Editing an antibody Fv against a bacterial protein

The target was a bacterial large polyvalent protein-associated domain-containing protein, possibly just one domain of it. The site was mostly helical, with acidic and amide side chains set among hydrophobic ones.

Target sequence: MTINQYEQYIQEKGWDDRFRYMLLDRMRADCDYFLGNGQIYGNHLWAENVADQIGYMKALWESFPEDGKPEWLTMEQILNYEQEMLALLAANSGSKD

Starting Fv: VH: QVQLQESGPGLVKPSETLSLTCTVSGFTESNYWDHWVRQAPGKGLEWLGVIFARGIAFYNTPFTSRLTISVDTSKNQFSLKLSSVTAADTAVYYCARLDSRGNTHWGQGTLVTVSS VL: EIVLTQSPDFQSVTPKEKVTITCRASQSAGNFLHWYQQKPDQSPKLLIKHANELVSGIPSRFSGSGSGTDFTLTINSLEAEDAATYYCQQRNELPRTFGQGTKLEIK

Backbone model:
Amino acid sequence: MTINQYEQYIQEKGWDDRFRYMLLDRMRADCDYFLGNGQIYGNHLWAENVADQIGYMKALWESFPEDGKPEWLTMEQILNYEQEMLALLAANSGSKD
Amino acid sequence: QVQLQESGPGLVKPSETLSLTCTVSGFTESNYWDHWVRQAPGKGLEWLGVIFARGIAFYNTPFTSRLTISVDTSKNQFSLKLSSVTAADTAVYYCARLDSRGNTHWGQGTLVTVSS
Amino acid sequence: EIVLTQSPDFQSVTPKEKVTITCRASQSAGNFLHWYQQKPDQSPKLLIKHANELVSGIPSRFSGSGSGTDFTLTINSLEAEDAATYYCQQRNELPRTFGQGTKLEIK
């Protein structure tokens, strides 16, 4: 049983189910805001950067039992948030004005 | 029933632009990701690119200079343009939509032949 | 980029036998590895998603296993209609990639 740094952090915090649902939903909304505004900076994300944001979202999602996964977010959606956000960053990395 | 249908010319001359449109019907979810895939005669599947609903696209490396994928959400359509085609671009072109559960919905494919 | 290598490229099989097709990824695909079946002149058809999740409507003789870099598609009792080409696909990162395919024929 190997857990990553994001899973470990969440375990150490000891948040209850309600808080973890609320945080995951806030982090989902942060991703929508990032994508809707063409952000190239992560300071509006709860985790302050794309990699950590996605890592925590995956860990929070996995922390729920199968019958407790949120109905409003799938792992497929989290993966596609990651890929779209990274694609947006790459498209803007060479553009500075 | 979800249906995807490719449309566009089946014959394209070398050096010209290949242009296809995929029309989606019967899809009611708000979260989806649209793809183009092609298959040369007798060959395997080749992933071309994805367009996200907000219009951001990612193209497979060999195609970054020649490929454009676009979306018209008001018509539930997405499109492919591949410039400067050669005979190597002869293939069946498939459109596909990925839903939030990880299921893919495929068009039936359309053969595009690049020939003089 | 994650390169997917399938094995074998081709297999001639007897009905009712067990068939195993492997897919090896050049780097981890997590569990975002999917299996498709393609019959001649048809679109690919999704069989297994997320490494081991059987798609609704697909016969239970199909199963998937593995995670990370090593994945397996199993057909427990082959039927004549299973003659097709099988592809693995990863969606763990962009570009999304397919394996080269495994063609199954019936003896």

All structures and outcomes were computed rather than measured, with each effect on binding judged from a predicted interface. Numbering is sequential along each chain; antibody residues carry VH or VL, and unprefixed residues are the target's. The parent sequence means the best design at the time.

The first design combined VH p.Trp33Arg and VH p.Arg101Asn. The tryptophan had rested against Gln77 and Asn80, and the arginine against Thr74. Placed in the starting sequence, the edits shifted predicted binding unfavorably. VH Arg33 made a salt bridge to Glu76 and a hydrogen bond to Asn80, but VH Asn101 only grazed Glu76. The pose moved, and VL Arg91 lost its bridge to Glu76 and VL Arg96 its bond to Asn80, losses that may have outweighed the gains.

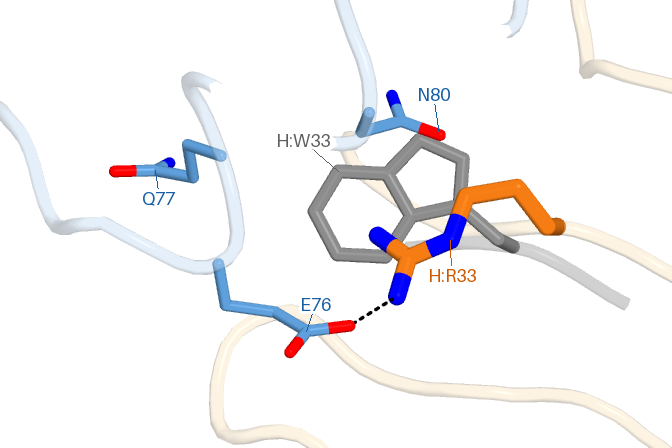
VH p.Trp33Arg beside Glu76, Gln77 and Asn80, with the old side chain gray, the new one orange and target residues blue. These views use one predicted model apiece and draw its polar contacts as dashes; only those that persist from model to model count as bonds in the text.

The next design paired VH p.Trp33Arg with VL p.Arg96Trp, replacing an arginine hydrogen-bonded to Asn80 and Gln83. Predicted affinity was higher, and this became the parent sequence. VH Arg33 again bonded to Asn80 and took over the Glu76 bridge from VL Arg91, while VL Trp96 bonded to Gln83. Removing one arginine may have eased the arrival of another, though this design also retained VH Arg101.

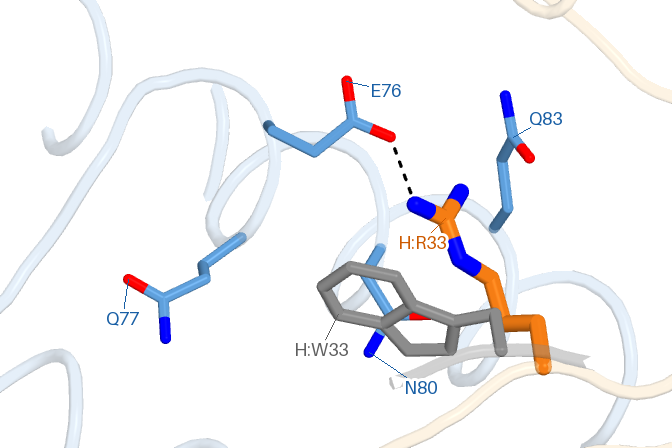
VH p.Trp33Arg with Glu76, Gln77, Asn80 and Gln83.

VL p.Glu93Ser and VL p.Leu94Ile changed a glutamate that brushed Gln83 and a leucine that lay against it. In the modelled complex, the variant bound far less favorably than the parent sequence. Both positions kept similar contacts and VL Arg91 regained its bridge, but VL Trp96 lost its Gln83 bond and VH Ile56 left Ala87. Isoleucine's branch near the backbone might have disturbed the loop, but neither edit was isolated.

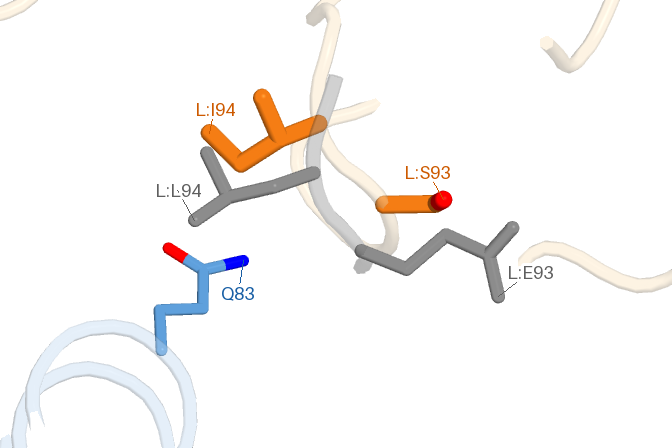
VL p.Leu94Ile and VL p.Glu93Ser near Gln83.

VH p.Arg54His came with VH p.Leu98Arg. The arginine had bridged Asp32 and Glu84 and leaned on Leu35; the leucine had scarcely reached Glu76. In the parent sequence, these edits shifted predicted binding sharply for the worse. No reliable pose emerged, but a shorter, mostly neutral histidine would probably serve those carboxylates poorly.

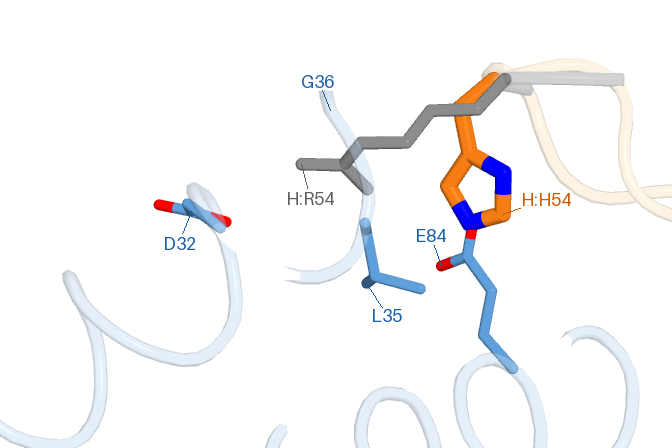
VH p.Arg54His laid onto the parent pose, with Asp32, Leu35, Gly36 and Glu84.

VH p.Phe58Tyr and VL p.Arg91Tyr replaced a phenylalanine against Ala87 and an arginine with a backbone hydrogen bond to Gln83. Computed affinity rose, and both edits were carried forward. Those contacts survived, and VL Tyr91 also hydrogen-bonded to Glu76 and packed against Glu76 and Leu79. A ring tipped with a hydroxyl suits an acid beside a leucine, so this was the likelier contributor, although the edits were not separated.

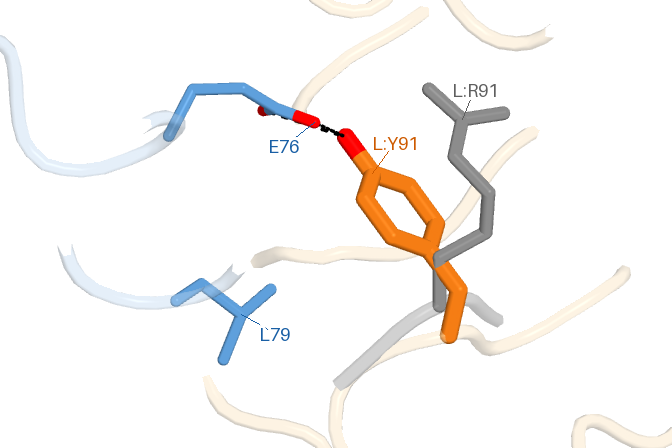
VL p.Arg91Tyr beside Glu76 and Leu79.

VH p.Asn31Arg changed a residue lightly touching Gln77 and Asn80, while VL p.Tyr91Arg reverted the tyrosine at Glu76 and Leu79. The modelled variant bound much less favorably than the parent sequence and could not be placed with confidence. Losing the ring plausibly hurt, but arginine there had supported a pose before, so the VH edit may also have mattered.

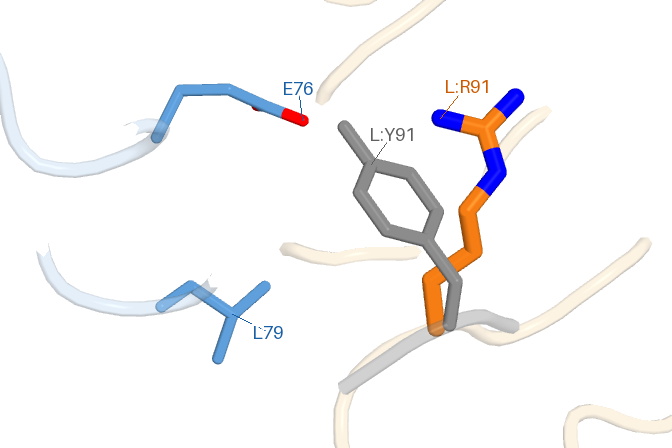
VL p.Tyr91Arg laid onto the parent pose, with Glu76 and Leu79.

VH p.Phe52Lys replaced a ring lying across Gln83 and Glu84, and VL p.Tyr91His changed the tyrosine at Glu76 and Leu79. Together they shifted predicted binding very unfavorably. The pose was uncertain, so I can only infer that neither flexible lysine nor the smaller histidine supplied the same broad packing surface.

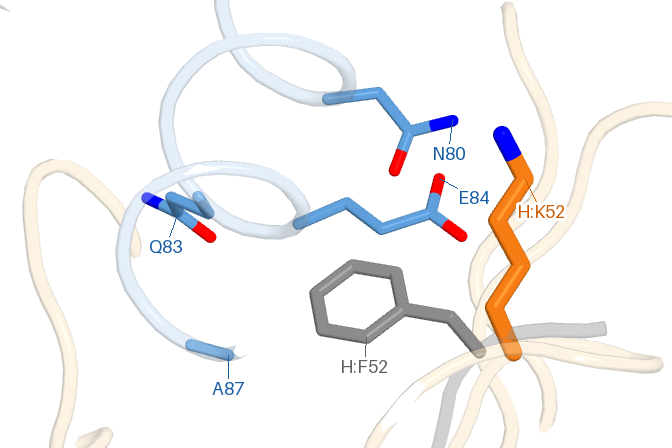
VH p.Phe52Lys laid onto the parent pose, with Asn80, Gln83, Glu84 and Ala87.

VH p.Arg33Ile and VL p.Asn92Ser replaced the arginine bonded to Glu76 and Asn80 and an asparagine with a backbone bond to Gln83. Predicted affinity was lower than that of the parent sequence. VL Ser92 kept the backbone bond, but VH Ile33 merely rested on Asn80. VL Phe32 and VL Tyr91 stopped packing against Glu76. New contacts from VL His50 to Glu76 and VH Ser100 to Thr74 apparently did not make up for this and the missing salt bridge.

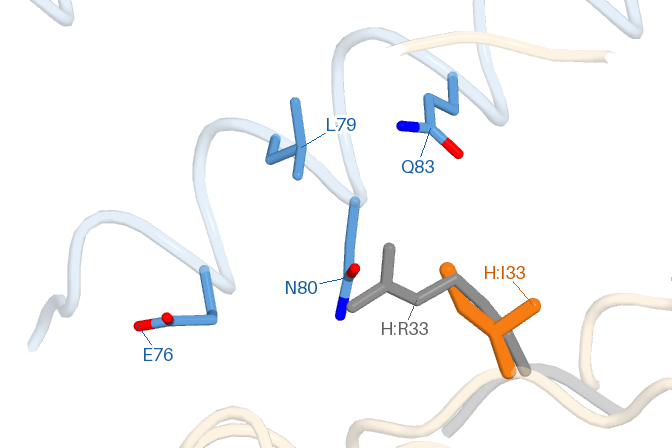
VH p.Arg33Ile with Glu76, Leu79, Asn80 and Gln83.

VL p.Phe32Asn and VL p.Leu94His changed the ring covering Met75, Glu76 and Leu79 and the leucine against Gln83. The variant was computed to bind far less favorably than the parent sequence. There was no dependable pose to inspect, though polar replacements probably gave up useful hydrophobic packing.

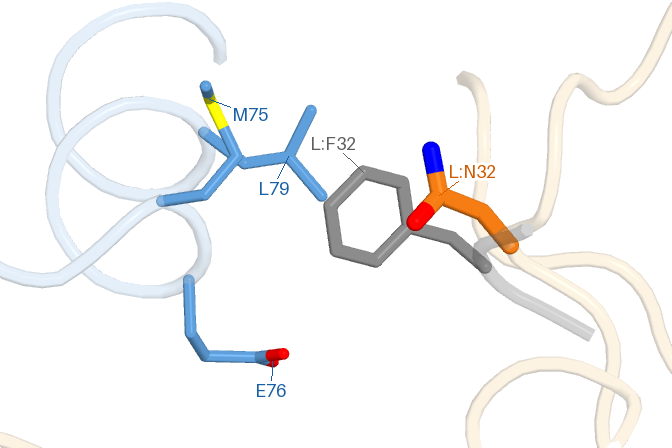
VL p.Phe32Asn laid onto the parent pose, with Met75, Glu76 and Leu79.

VH p.Ser100Phe was paired with VL p.Asn92Tyr. The serine had skimmed Thr74 and Glu76, and the asparagine had its backbone bond to Gln83. The edits shifted predicted binding favorably and joined the parent sequence. VH Phe100 spread over Glu76, Gln77 and Asn80, while VL Tyr92 kept the bond and reached Leu79. VH Arg33 no longer packed against Asn80, but the rings presumably buried more of the helix overall.

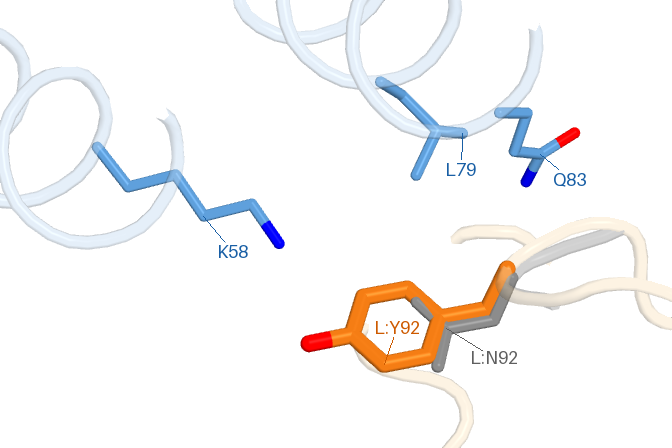
VL p.Asn92Tyr with Lys58, Leu79 and Gln83.

VH p.Phe100Tyr added a hydroxyl to that ring over Glu76, Gln77 and Asn80, and VL p.Leu33Tyr changed a residue without steady target contact. Expected affinity fell below that of the parent sequence. VH Tyr100 gained a hydrogen bond to Asn80 but left Glu76, and VH Arg33 settled against Asn80 again. VL Tyr33 stayed off the target. Either the lost packing or extra bulk within VL could have been responsible.

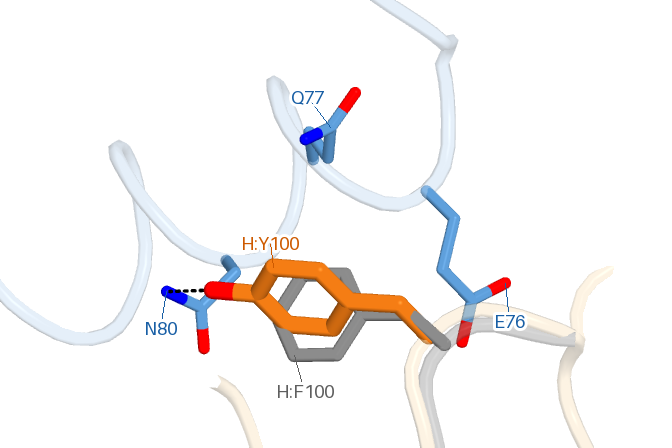
VH p.Phe100Tyr beside Glu76, Gln77 and Asn80.

VH p.Leu98Ser and VL p.Asn52Ser altered residues with no lasting target contact in the parent sequence. In the modelled complex, the variant bound less favorably. Neither serine engaged the target, yet the pose differed. Contacts did not explain this; perhaps the leucine had supported its loop.

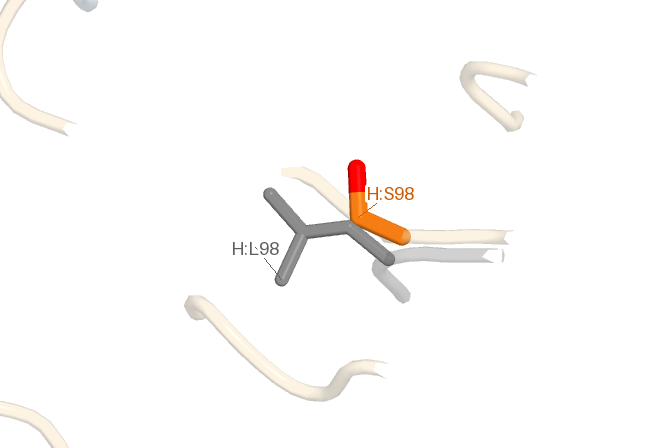
VH p.Leu98Ser with the parent laid onto the new pose and no target residue close enough to draw.

VH p.Glu29Asp changed a residue off the interface, and VL p.Glu93Asn one that brushed Gln83. The pair left predicted binding about where it was, and the parent sequence stood. VH Asp29 and VL Asn93 remained just as peripheral, which probably explained the indifference.

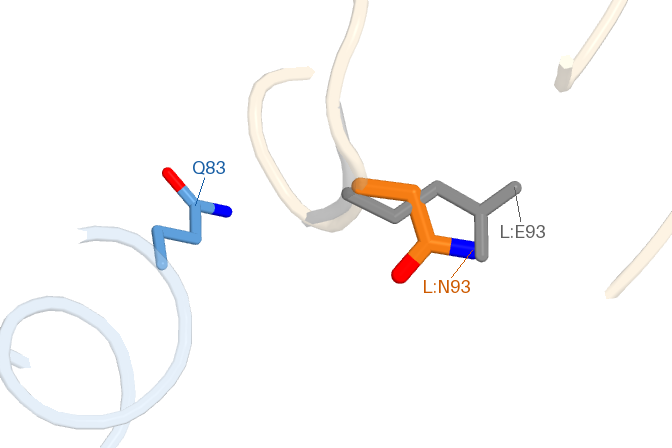
VL p.Glu93Asn near Gln83.

VL p.Asn52Ser, away from the target, was then combined with VL p.Glu93Asn at the edge of Gln83. Predicted affinity was similar to that of the parent sequence, which was retained. Contacts at both positions were unchanged. Tolerance of VL Ser52 here pointed to VH p.Leu98Ser as the likelier cause of the earlier loss.

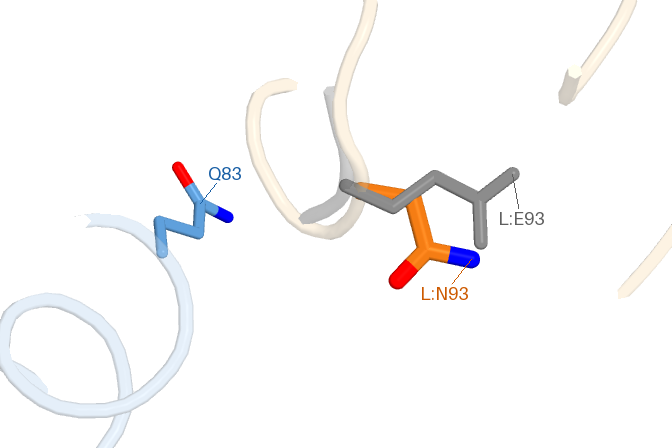
VL p.Glu93Asn beside Gln83.

VH p.Ala53Pro replaced an alanine without steady contact, and VL p.Glu93Ile the glutamate grazing Gln83. The modelled variant bound less favorably than the parent sequence. Neither new residue held the target, so contacts explained little. Proline might have strained the loop between VH Phe52 and VH Arg54.

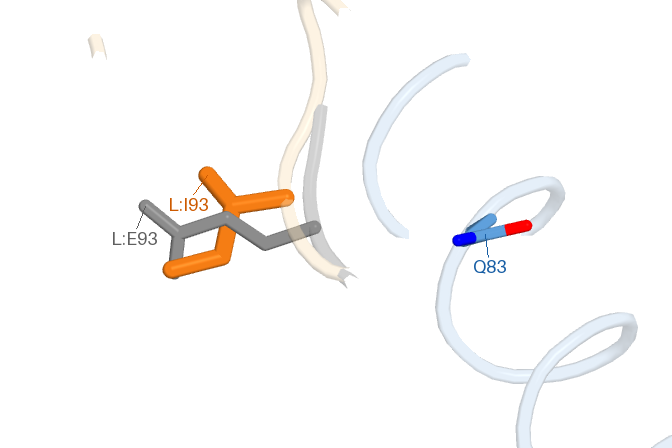
VL p.Glu93Ile near Gln83.

VH p.Phe52His and VH p.Ile56Leu changed the ring against Gln83 and Glu84 and the isoleucine against Ala87 and Leu88. Placed in the parent sequence, they shifted predicted binding strongly for the worse, leaving no trustworthy pose. As with lysine, a more polar residue may have been a poor substitute for VH Phe52, though both replacements came with another edit.

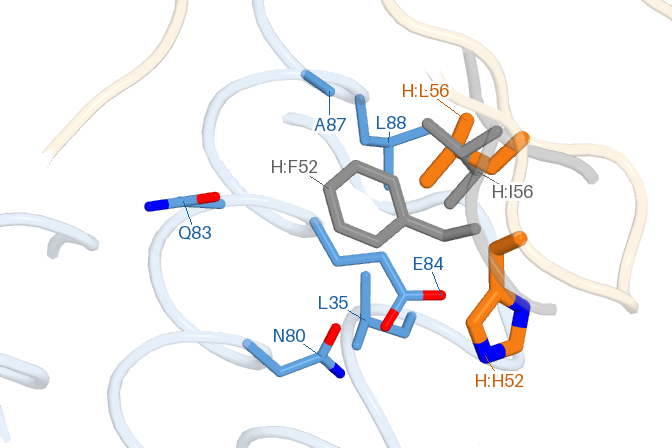
VH p.Phe52His and VH p.Ile56Leu laid onto the parent pose, with Leu35, Asn80, Gln83, Glu84, Ala87 and Leu88.

The best design overall carried p.Trp33Arg, p.Phe58Tyr and p.Ser100Phe in VH, and p.Arg91Tyr, p.Asn92Tyr and p.Arg96Trp in VL. Its interface was confidently modelled, and its predicted binding was far better than at the start.

Final Fv: VH: QVQLQESGPGLVKPSETLSLTCTVSGFTESNYRDHWVRQAPGKGLEWLGVIFARGIAYYNTPFTSRLTISVDTSKNQFSLKLSSVTAADTAVYYCARLDFRGNTHWGQGTLVTVSS VL: EIVLTQSPDFQSVTPKEKVTITCRASQSAGNFLHWYQQKPDQSPKLLIKHANELVSGIPSRFSGSGSGTDFTLTINSLEAEDAATYYCQQYYELPWTFGQGTKLEIK

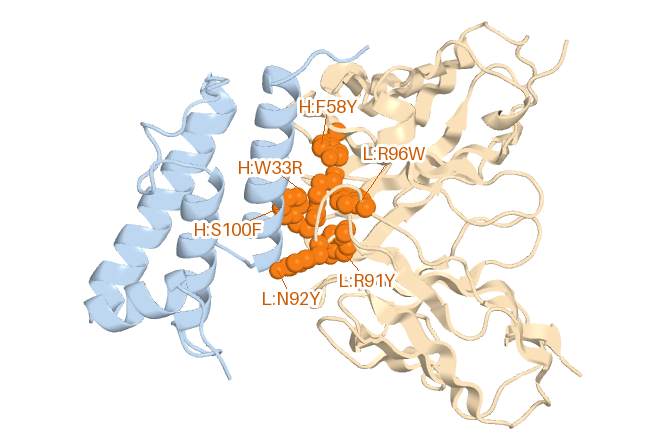
The final complex, with the target pale blue, the Fv pale orange and side chains differing from the start as orange spheres.

The predictions favored arginines facing the target's acids: VH Arg33 at Glu76, and VH Arg54 at Asp32 and Glu84. Glu76 also took hydrogen bonds from VL His50 and VL Tyr91. Around it they favored aromatic rings, with VL Phe32, VL Tyr91 and VL Tyr92 gathered at Leu79, VH Phe100 over Glu76, Gln77 and Asn80, and VH Phe52 over Gln83 and Glu84. Gln83 was further held by VL Leu94, VL Trp96 and backbone bonds from that loop. Farther along, VH Ile56 and VH Tyr58 gave Ala87 hydrophobic cover, while VH Tyr59 and a backbone bond from VH Leu67 met Lys96.

Designs that swapped VH Phe52, VL Phe32 or VL Tyr91 for more polar residues, or removed either bridging arginine from the parent sequence, were disfavored. So were those altering VL Leu94 or VH Leu98, or putting proline beside VH Arg54, although paired edits leave each individual cause uncertain. Overall, the predictions favored well-placed positive charges surrounded by broad aromatic packing.